# Substitutions in a minibinder against 2-amino-3-ketobutyrate coenzyme A ligase

The target is 2-amino-3-ketobutyrate coenzyme A ligase from Pseudomonadota, an enzyme of threonine breakdown. The site combines an exposed stretch of backbone with aromatic, aliphatic and charged side chains from nearby helices, strands and loops.

Target sequence: MDILETIEKSNQARIQLAANSQHFRKRMTEIGFTLTPGDHPIIPIMLGDARLAQDMAAKMFKRGVYVTGFSYPVVPMGQARIRTQMSAKMTIAELDTAIDAFEQVGHELKILG

Starting binder, 63 residues: MSEIEKLIKELKKLAEEKGMKLVIFMGGVSPEELIEILKDIIELLKKNPPSPKEIIIIVFRPD

Co-folded model of the target and the binder:
């Protein structure tokens, strides 16, 4: 294995992961979702209500996007969320497909203004 | 064959049987979390498949 090629691919993956994380945070915030602050690629979308998190995950899957919801007892009561994690391998187009589904479901569930 | 490899193979077979294309992103999750996620997706596809024939699965393995 070419070690220079391996190091270069690791650097490219790190840069792409940061860019994808930044893009997701920017778009989701612009749409009106509440995210935890930071630049970490694990990005919780705060919903609060356990039923809301469950309903969002189900509706996201109907639109072809699998995400996971977390509610009590995994997280404290009243702090239910969808946890997303970014990947260096995601294209912006694939990321935007997921983001667009979030926007549509957010309007369906009346959590976006 | 690891448990994760078995589940991915089962998921791909199930998607082929249902005429679906999977787009899977892996990273940022523990192996235990990945196992649970893969089992959940398999059950959902069996019980209540989504309308689109392309499914985006956002699954991350640890760095």
């Amino acid at each position: 294995m070419d070690i220079l090629e391996t190091i270069e691919k690791s650097n490219q993956a790190r840069i792409q992961l940061a860019a994808n994380s930044q893009h997701f945070r920017k778009r989701m915030t612009e749409i009106g979702f509440t995210l935890t602050p930071g630049d970490h690629p694990i990005i919780p979308i705060m919903l609060g209500d356990a039923r809301l998190a469950q309903d969002m995950a189900a509706k996201m899957f109907k639109r072809g996007v699998y995400v996971t919801g977390f509610s009590y007892p995994v997280v404290p009561m009243g702090q239910a969320r969808i946890r997303t994690q970014m990947s260096a391998k995601m294209t912006i187009a694939e990321l935007d497909t997921a983001i667009d589904a979030f926007e549509q479901v957010g309007h369906e569930l009346k959590i976006l203004g | 064959m690891s448990e994760i490899e078995k589940l991915i193979k089962e998921l791909k077979k199930l998607a082929e049987e249902k005429g679906m294309k999977l787009v899977i992103f892996m990273g940022g999750v523990s192996p235990e979390e990945l196992i649970e996620i893969l089992k959940d997706i398999i059950e959902l596809l069996k019980k209540n498949p989504p309308s689109p024939k392309e499914i985006i699965i956002i699954v991350f393995r640890p760095d």

At the start, the binder's second helix lies against target Phe61 and Tyr66, and its second strand pairs with the backbone of target Gly64 and Tyr66. Each trial modifies the parent sequence, meaning the best design so far. All structures and outcomes here are computed rather than measured, and real binding may differ.

## Trial 1: Ser51Ile, Ile56Gln and Ile58Asn

Binder Ser51 grazes target Lys62. In the second strand, Ile56 bonds to the backbone of target Gly64 and Tyr66 and touches Thr97, while binder Ile58 rests on target Met90. The variant is predicted to lose affinity. It has no reliable placement, possibly because polar amides replace the strand's hydrophobic packing.

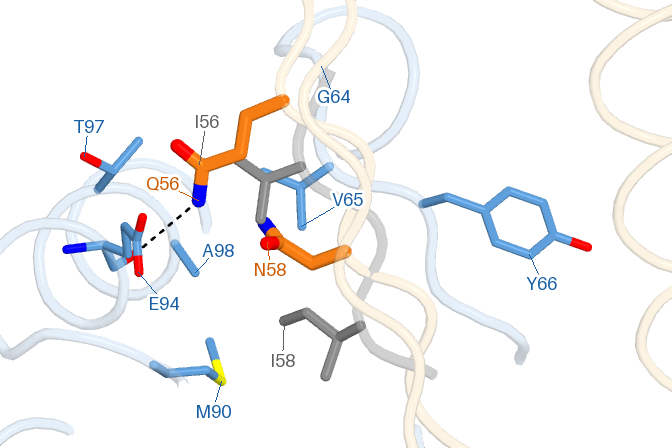
Ile56Gln and Ile58Asn near target Tyr66, Met90 and Thr97, with old side chains gray, new ones orange and target residues blue. These views use one predicted model apiece and draw its polar contacts as dashes; the text goes by what most predictions agree on, which may be fewer bonds.

## Trial 2: Phe60Ala and Arg61Pro

In the binder's tail, Phe60 lies against target Thr84 and Gln85, and binder Arg61 has no lasting partner. For this variant, the interface is predicted to bind far better. Ala60 keeps those contacts and adds target Arg83, while Pro61 meets target Ile42 and forms a backbone hydrogen bond to Arg83.

A small residue followed by a rigid one may let the tail settle closer, and removing a positive charge near target Arg83 could also help. Neither substitution is tested alone, and both enter the parent sequence.

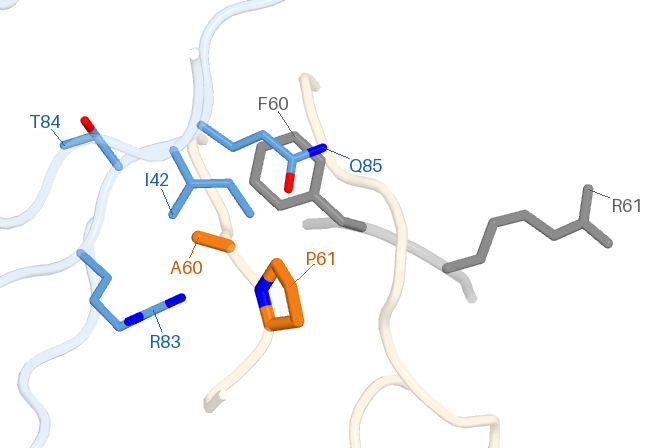
Phe60Ala and Arg61Pro near target Ile42, Arg83, Thr84 and Gln85, with the old binder laid onto the new pose.

## Trial 3: Ile41Leu and Ala60Leu

Binder Ile41, in the second helix, contacts target Tyr66, and Ala60 sits against target Arg83, Thr84 and Gln85. The two leucines leave the predicted hold much looser than the parent's. No dependable pose emerges. Leucine may be too large at position 60, although the helix change could also contribute.

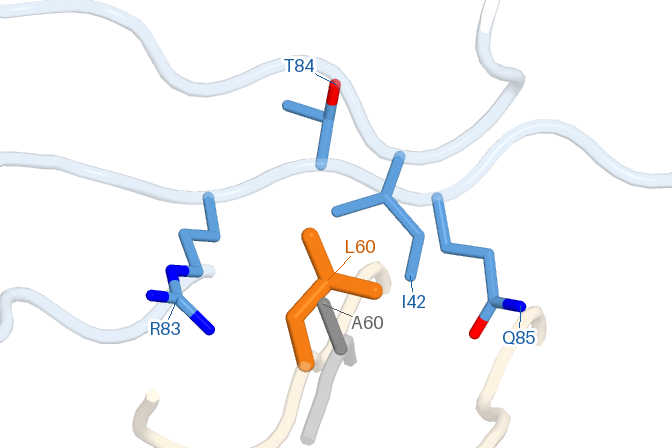
Ala60Leu beside target Arg83, Thr84 and Gln85.

## Trial 4: Pro50Tyr and Ile57Leu

Binder Pro50, in the loop before the second strand, rests on target Phe61 and Lys62, and Ile57 touches target Tyr66. Binding is expected to deteriorate sharply. The variant cannot be placed with confidence, perhaps because it gives up both a loop-stiffening proline and a strand-favoring isoleucine.

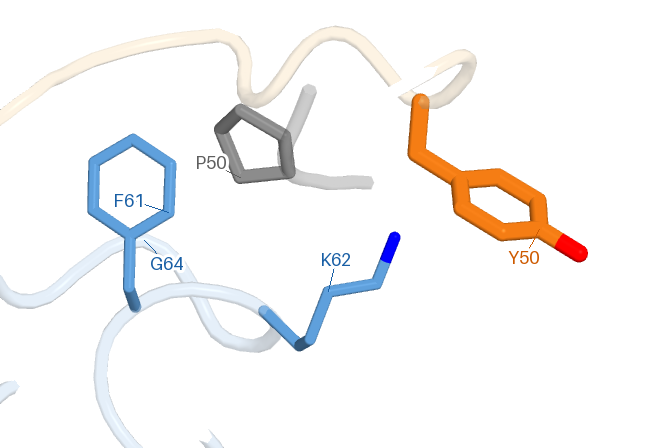
Pro50Tyr near target Phe61 and Lys62, with the variant laid onto the parent's pose.

## Trial 5: Leu44Ile and Ile57Val

On the binder's second helix, Leu44 spans target Phe61 and Tyr66, and binder Ile57 meets the same tyrosine. The variant loses much of its predicted affinity. Ile44 reaches only target Phe61, Val57 stays on target Tyr66, and binder Ser51 loses the backbone hydrogen bond it makes to target Lys62 in the parent. Helix and loop may shift together, but these modest changes do not fully explain so large a loss.

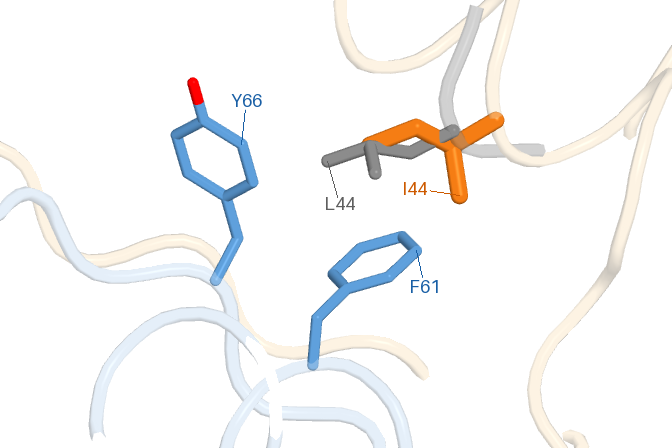
Leu44Ile beside target Phe61 and Tyr66.

## Trial 6: Ser51Gln and Ile58Met

Binder Ser51 and Ile58 bond to the backbone of target Lys62 and Tyr66, respectively, and Ile58 also contacts target Thr84 and Met90. The modelled interface binds worse with these substitutions. The backbone bonds survive, but Met58 trades target Thr84 for Ala98, and binder Ala60 also leaves that threonine. Flexible methionine may fit this spot less snugly than branched isoleucine.

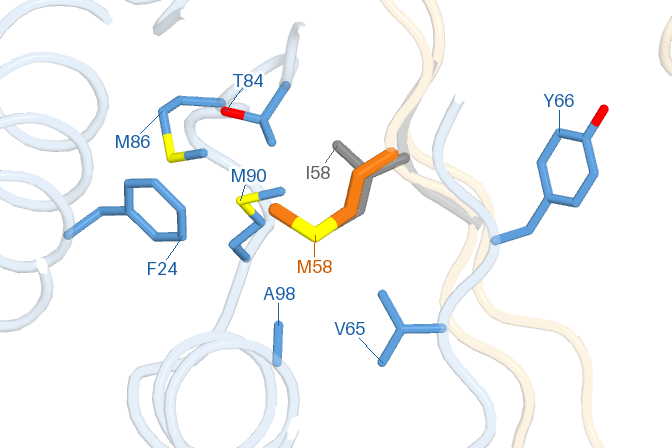
Ile58Met among target Tyr66, Thr84, Met90 and Ala98.

## Trial 7: Pro49Glu, Pro52Phe and Ile57Leu

The backbone of binder Pro49 bonds to target Lys62, Pro52 lies on target Arg63 and Gly64, and Ile57 meets target Tyr66. These substitutions leave the computed hold far looser. Phe52 adds contact with target Lys62 and Leu57 keeps its partner, but binder Glu49, Pro50 and Ser51 all lose interactions. Removing two prolines plausibly disturbs the loop's shape.

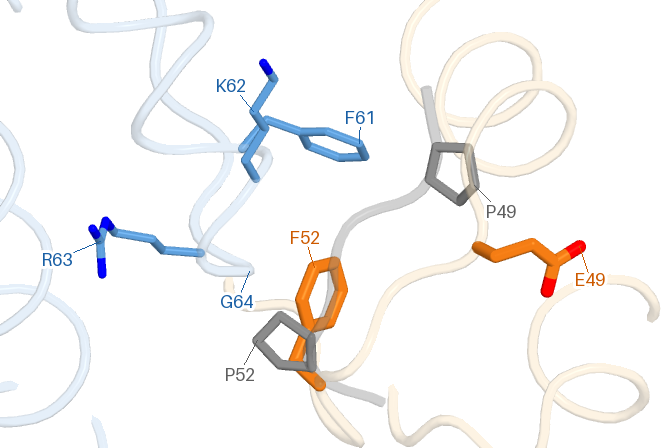
Pro52Phe and Pro49Glu near target Phe61, Lys62, Arg63 and Gly64.

## Trial 8: Ile55Glu and Ile58Asn

Binder Ile55 only brushes target Phe61 and Gly64, whereas Ile58 is seated against target Thr84 and Met90. Predicted binding deteriorates greatly. As in the earlier trial containing Asn58, no trustworthy pose results, suggesting that this strand needs its hydrophobic character for docking or folding.

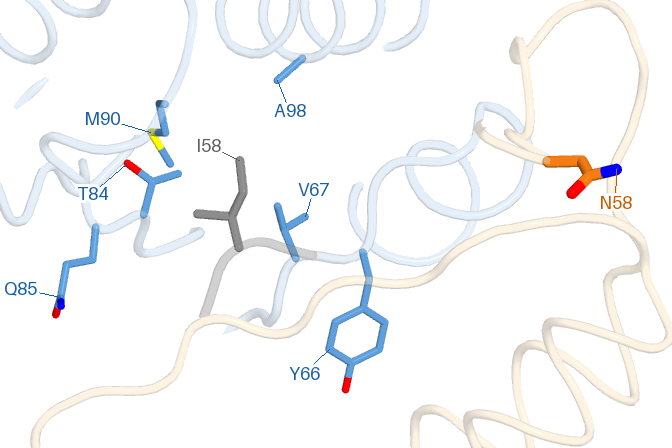
Ile58Asn near target Tyr66, Thr84 and Met90, with the variant laid onto the parent's pose.

## Trial 9: Pro52Leu, Ala60Asp and Asp63Glu

Binder Pro52 contacts target Arg63 and Gly64. In the tail, Ala60 lies along target Arg83 to Gln85, and the Asp63 backbone bonds to target Arg83. The variant is expected to lose a great deal of affinity. Its placement is uncertain; burying a carboxylate at position 60 could be costly, as could loosening the loop.

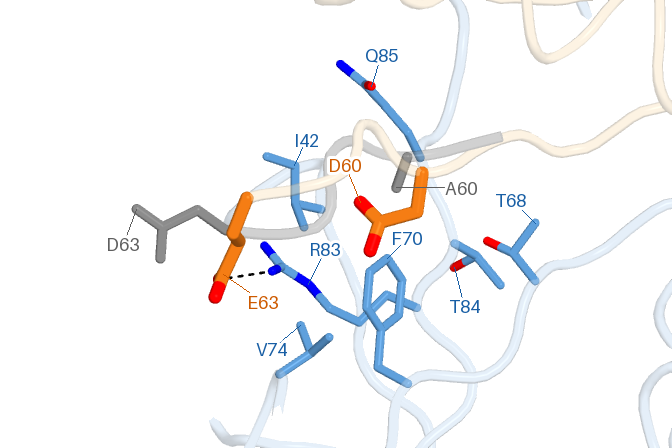
Ala60Asp and Asp63Glu near target Phe70, Arg83 and Gln85.

## Trial 10: Asp40Trp, Pro49Arg and Ile58Leu

Binder Asp40 hydrogen-bonds from the second helix to target Tyr66, Pro49 bonds to target Lys62, and Ile58 contacts target Thr84 and Met90. The interface is computed to bind far worse. Without a credible pose the cause is unclear, though tryptophan may crowd the tyrosine and arginine may repel the lysine.

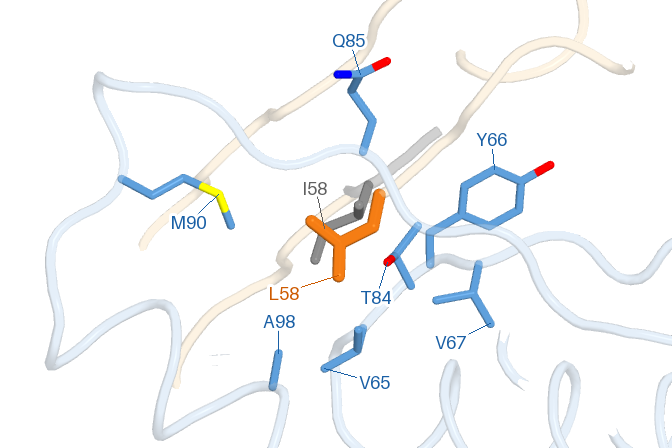
Ile58Leu among target Tyr66, Thr84 and Met90.

## Trial 11: Phe25Tyr, Pro52Ser and Glu54Gln

Phe25, in the binder's first strand, covers target Lys89, Met90 and Glu94. Binder Pro52 rests on target Arg63 and Gly64, and binder Glu54 skims that glycine. The substitutions leave the predicted hold looser.

Tyr25 gains contact with target Ser87 and a hydrogen bond to Glu94. However, Ser52 and Gln54 hardly reach the target, and binder Ser51 loses its bond to target Lys62. A slacker loop may outweigh the added contacts.

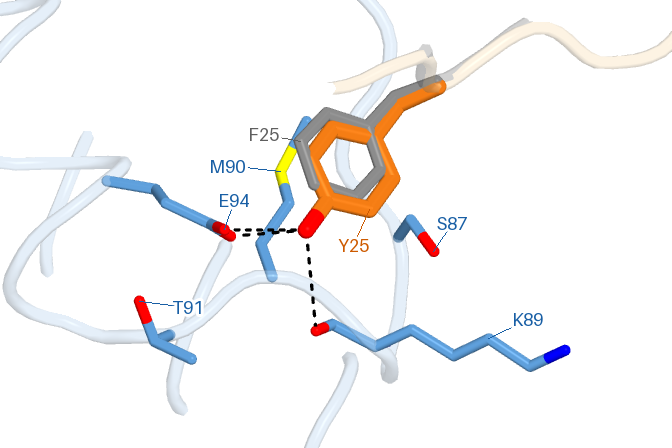
Phe25Tyr beside target Ser87, Lys89, Met90 and Glu94.

## Trial 12: Phe25Asn, Glu54Lys and Ile58Pro

Binder Phe25 and Ile58 both touch target Met90, Ile58 also bonds to the backbone of target Tyr66, and Glu54 grazes target Gly64. Binding is predicted to deteriorate severely. No reliable complex emerges. Proline lacks the backbone NH used in strand pairing, and asparagine cannot replace an aromatic surface, so either could be responsible.

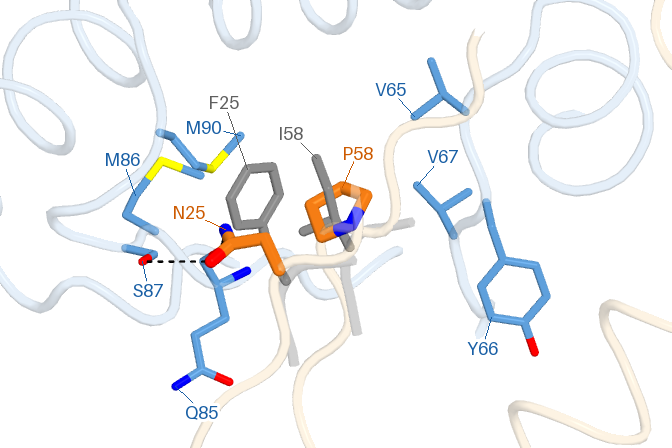
Ile58Pro and Phe25Asn near target Tyr66, Ser87 and Met90.

## Trial 13: Asp40Glu, Pro49Ile and Ala60Asp

Binder Asp40 bonds to target Tyr66, Pro49 bonds to target Lys62, and Ala60 fits against target Arg83 to Gln85. The variant suffers a large loss of predicted affinity. Its pose is unresolved. The result again suggests little room at position 60, although the accompanying substitutions prevent firm attribution.

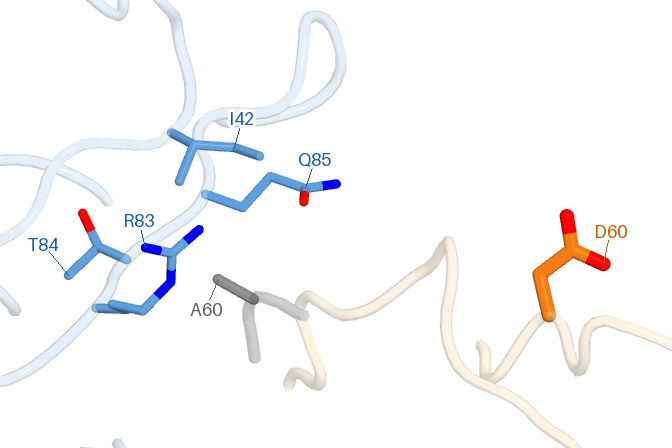
Ala60Asp near target Arg83, Thr84 and Gln85, with the variant laid onto the parent's pose.

## Trial 14: Phe25Tyr and Leu44Asn

Binder Phe25 lies over target Lys89, Met90 and Glu94, and Leu44 bridges target Phe61 and Tyr66. The modelled interface binds about as well as before, and the parent sequence stays.

Tyr25 again bonds to target Glu94, and the backbone of binder Val59 gains a bond to target Gln85. Asn44 keeps only target Phe61. Gains and losses may cancel, or both substitutions may simply be tolerated.

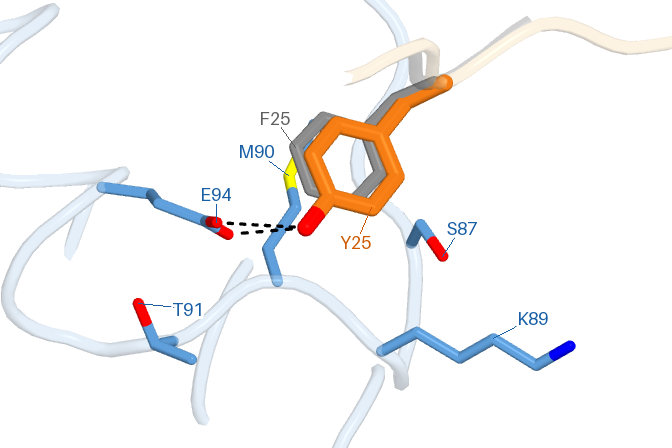
Phe25Tyr with target Ser87, Lys89, Met90 and Glu94.

## Trial 15: Gly27Glu, Pro62Ala and Asp63Gln

Binder Gly27, in a loop, scarcely reaches target Gln85. In the tail, Pro62 touches target Phe70 and the Asp63 backbone bonds to target Arg83. The substitutions leave the predicted hold tighter than the parent's.

Glu27 makes a backbone hydrogen bond to target Gln85. Ala62 stays on target Phe70 and takes over the bond to Arg83, which binder Gln63 now only brushes. Since the new bonds use the binder's backbone, the benefit may come from better chain positioning. All three substitutions enter the parent sequence, their separate effects unknown.

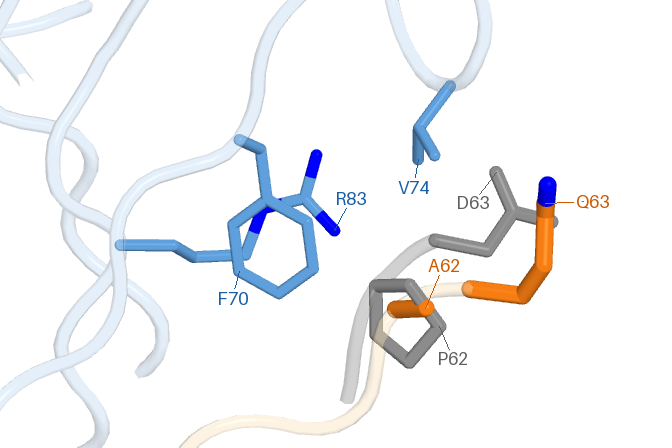
Pro62Ala and Asp63Gln near target Phe70, Val74 and Arg83.

## Trial 16: Ile56Tyr and Ile57Val

Binder Ile56 pairs with target Gly64 and Tyr66 and contacts Glu94 and Thr97, while binder Ile57 leans on target Tyr66. Binding is expected to deteriorate. Both new residues keep these partners, and only the contact between binder Ala60 and target Thr84 disappears, so the contacts offer little explanation.

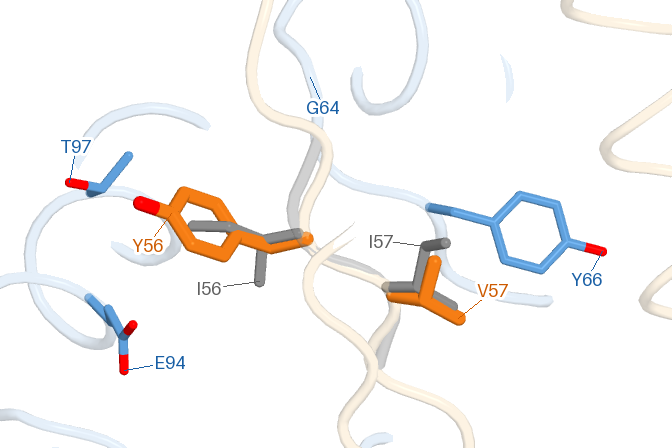
Ile56Tyr and Ile57Val beside target Gly64, Tyr66, Glu94 and Thr97.

## Trial 17: Val23Arg and Phe25Met

In the binder's first strand, Val23 just reaches target Glu94, and Phe25 covers target Ser87, Lys89, Met90 and Glu94. The variant is predicted to lose much of its affinity.

Arg23 forms a salt bridge with target Glu94 and bonds to the backbone of Lys89. Met25, however, retains only target Met90, binder Glu54 comes near the like-charged target Glu94, and binder Pro61 leaves target Ile42. The new polar bonds apparently cannot offset the lost packing and added repulsion.

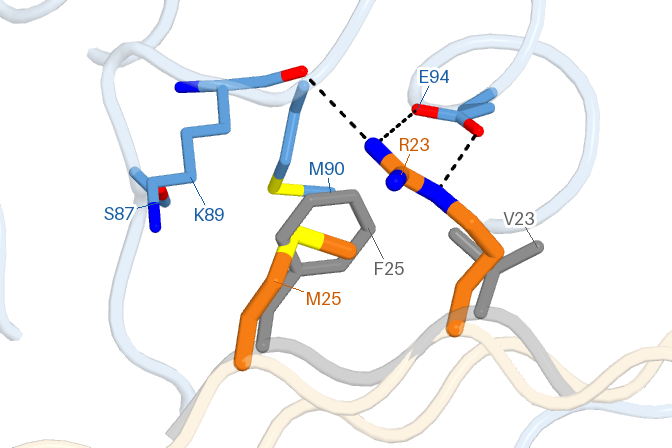
Phe25Met and Val23Arg near target Ser87, Lys89, Met90 and Glu94.

## Final design: Gly27Glu, Phe60Ala, Arg61Pro, Pro62Ala and Asp63Gln

The best design comes from trial 15 and includes the substitutions of trial 2. Its interface is confidently modelled, and it is predicted to bind far better than the starting binder.

Final sequence: MSEIEKLIKELKKLAEEKGMKLVIFMEGVSPEELIEILKDIIELLKKNPPSPKEIIIIVAPAQ

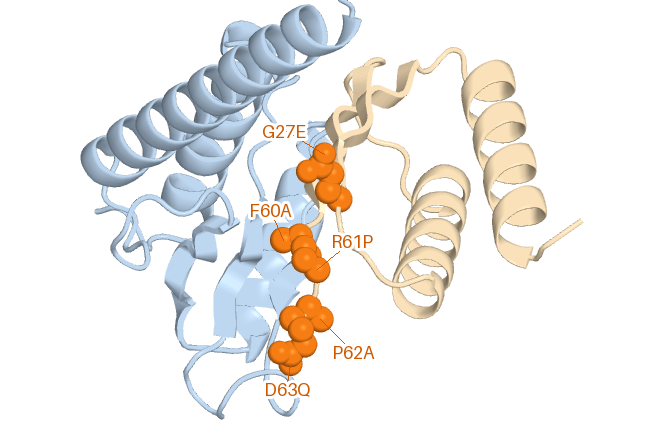
The final complex, with the target pale blue, the binder pale orange and side chains that differ from the start as orange spheres.

## What the predictions favor

The predictions favor a hydrophobic binder strand, with isoleucines at 56 to 58, paired with the backbone of target Gly64 and Tyr66. Binder Ile37, Asp40, Ile41, Leu44 and Leu45 cover target Tyr66 and Phe61 from the helix. Position 25 suits an aromatic ring over target Met90 and Glu94; tyrosine there is tolerated together with asparagine at 44.

They also favor prolines at binder positions 49, 50 and 52, which probably shape the loop against target Lys62. The tail does best with compact residues, Ala60, Pro61 and Ala62, whose backbone can approach target Arg83, accompanied by Glu27 beside target Gln85.

Because the substitutions come in groups, the warnings are inferences. The predictions argue against polar residues or proline in place of the strand's isoleucines, bulk or charge at 60, replacing the prolines at 49, 50 and 52, and losing the ring at 25. Even conservative changes at 57 and 58 appear only in variants predicted to bind worse.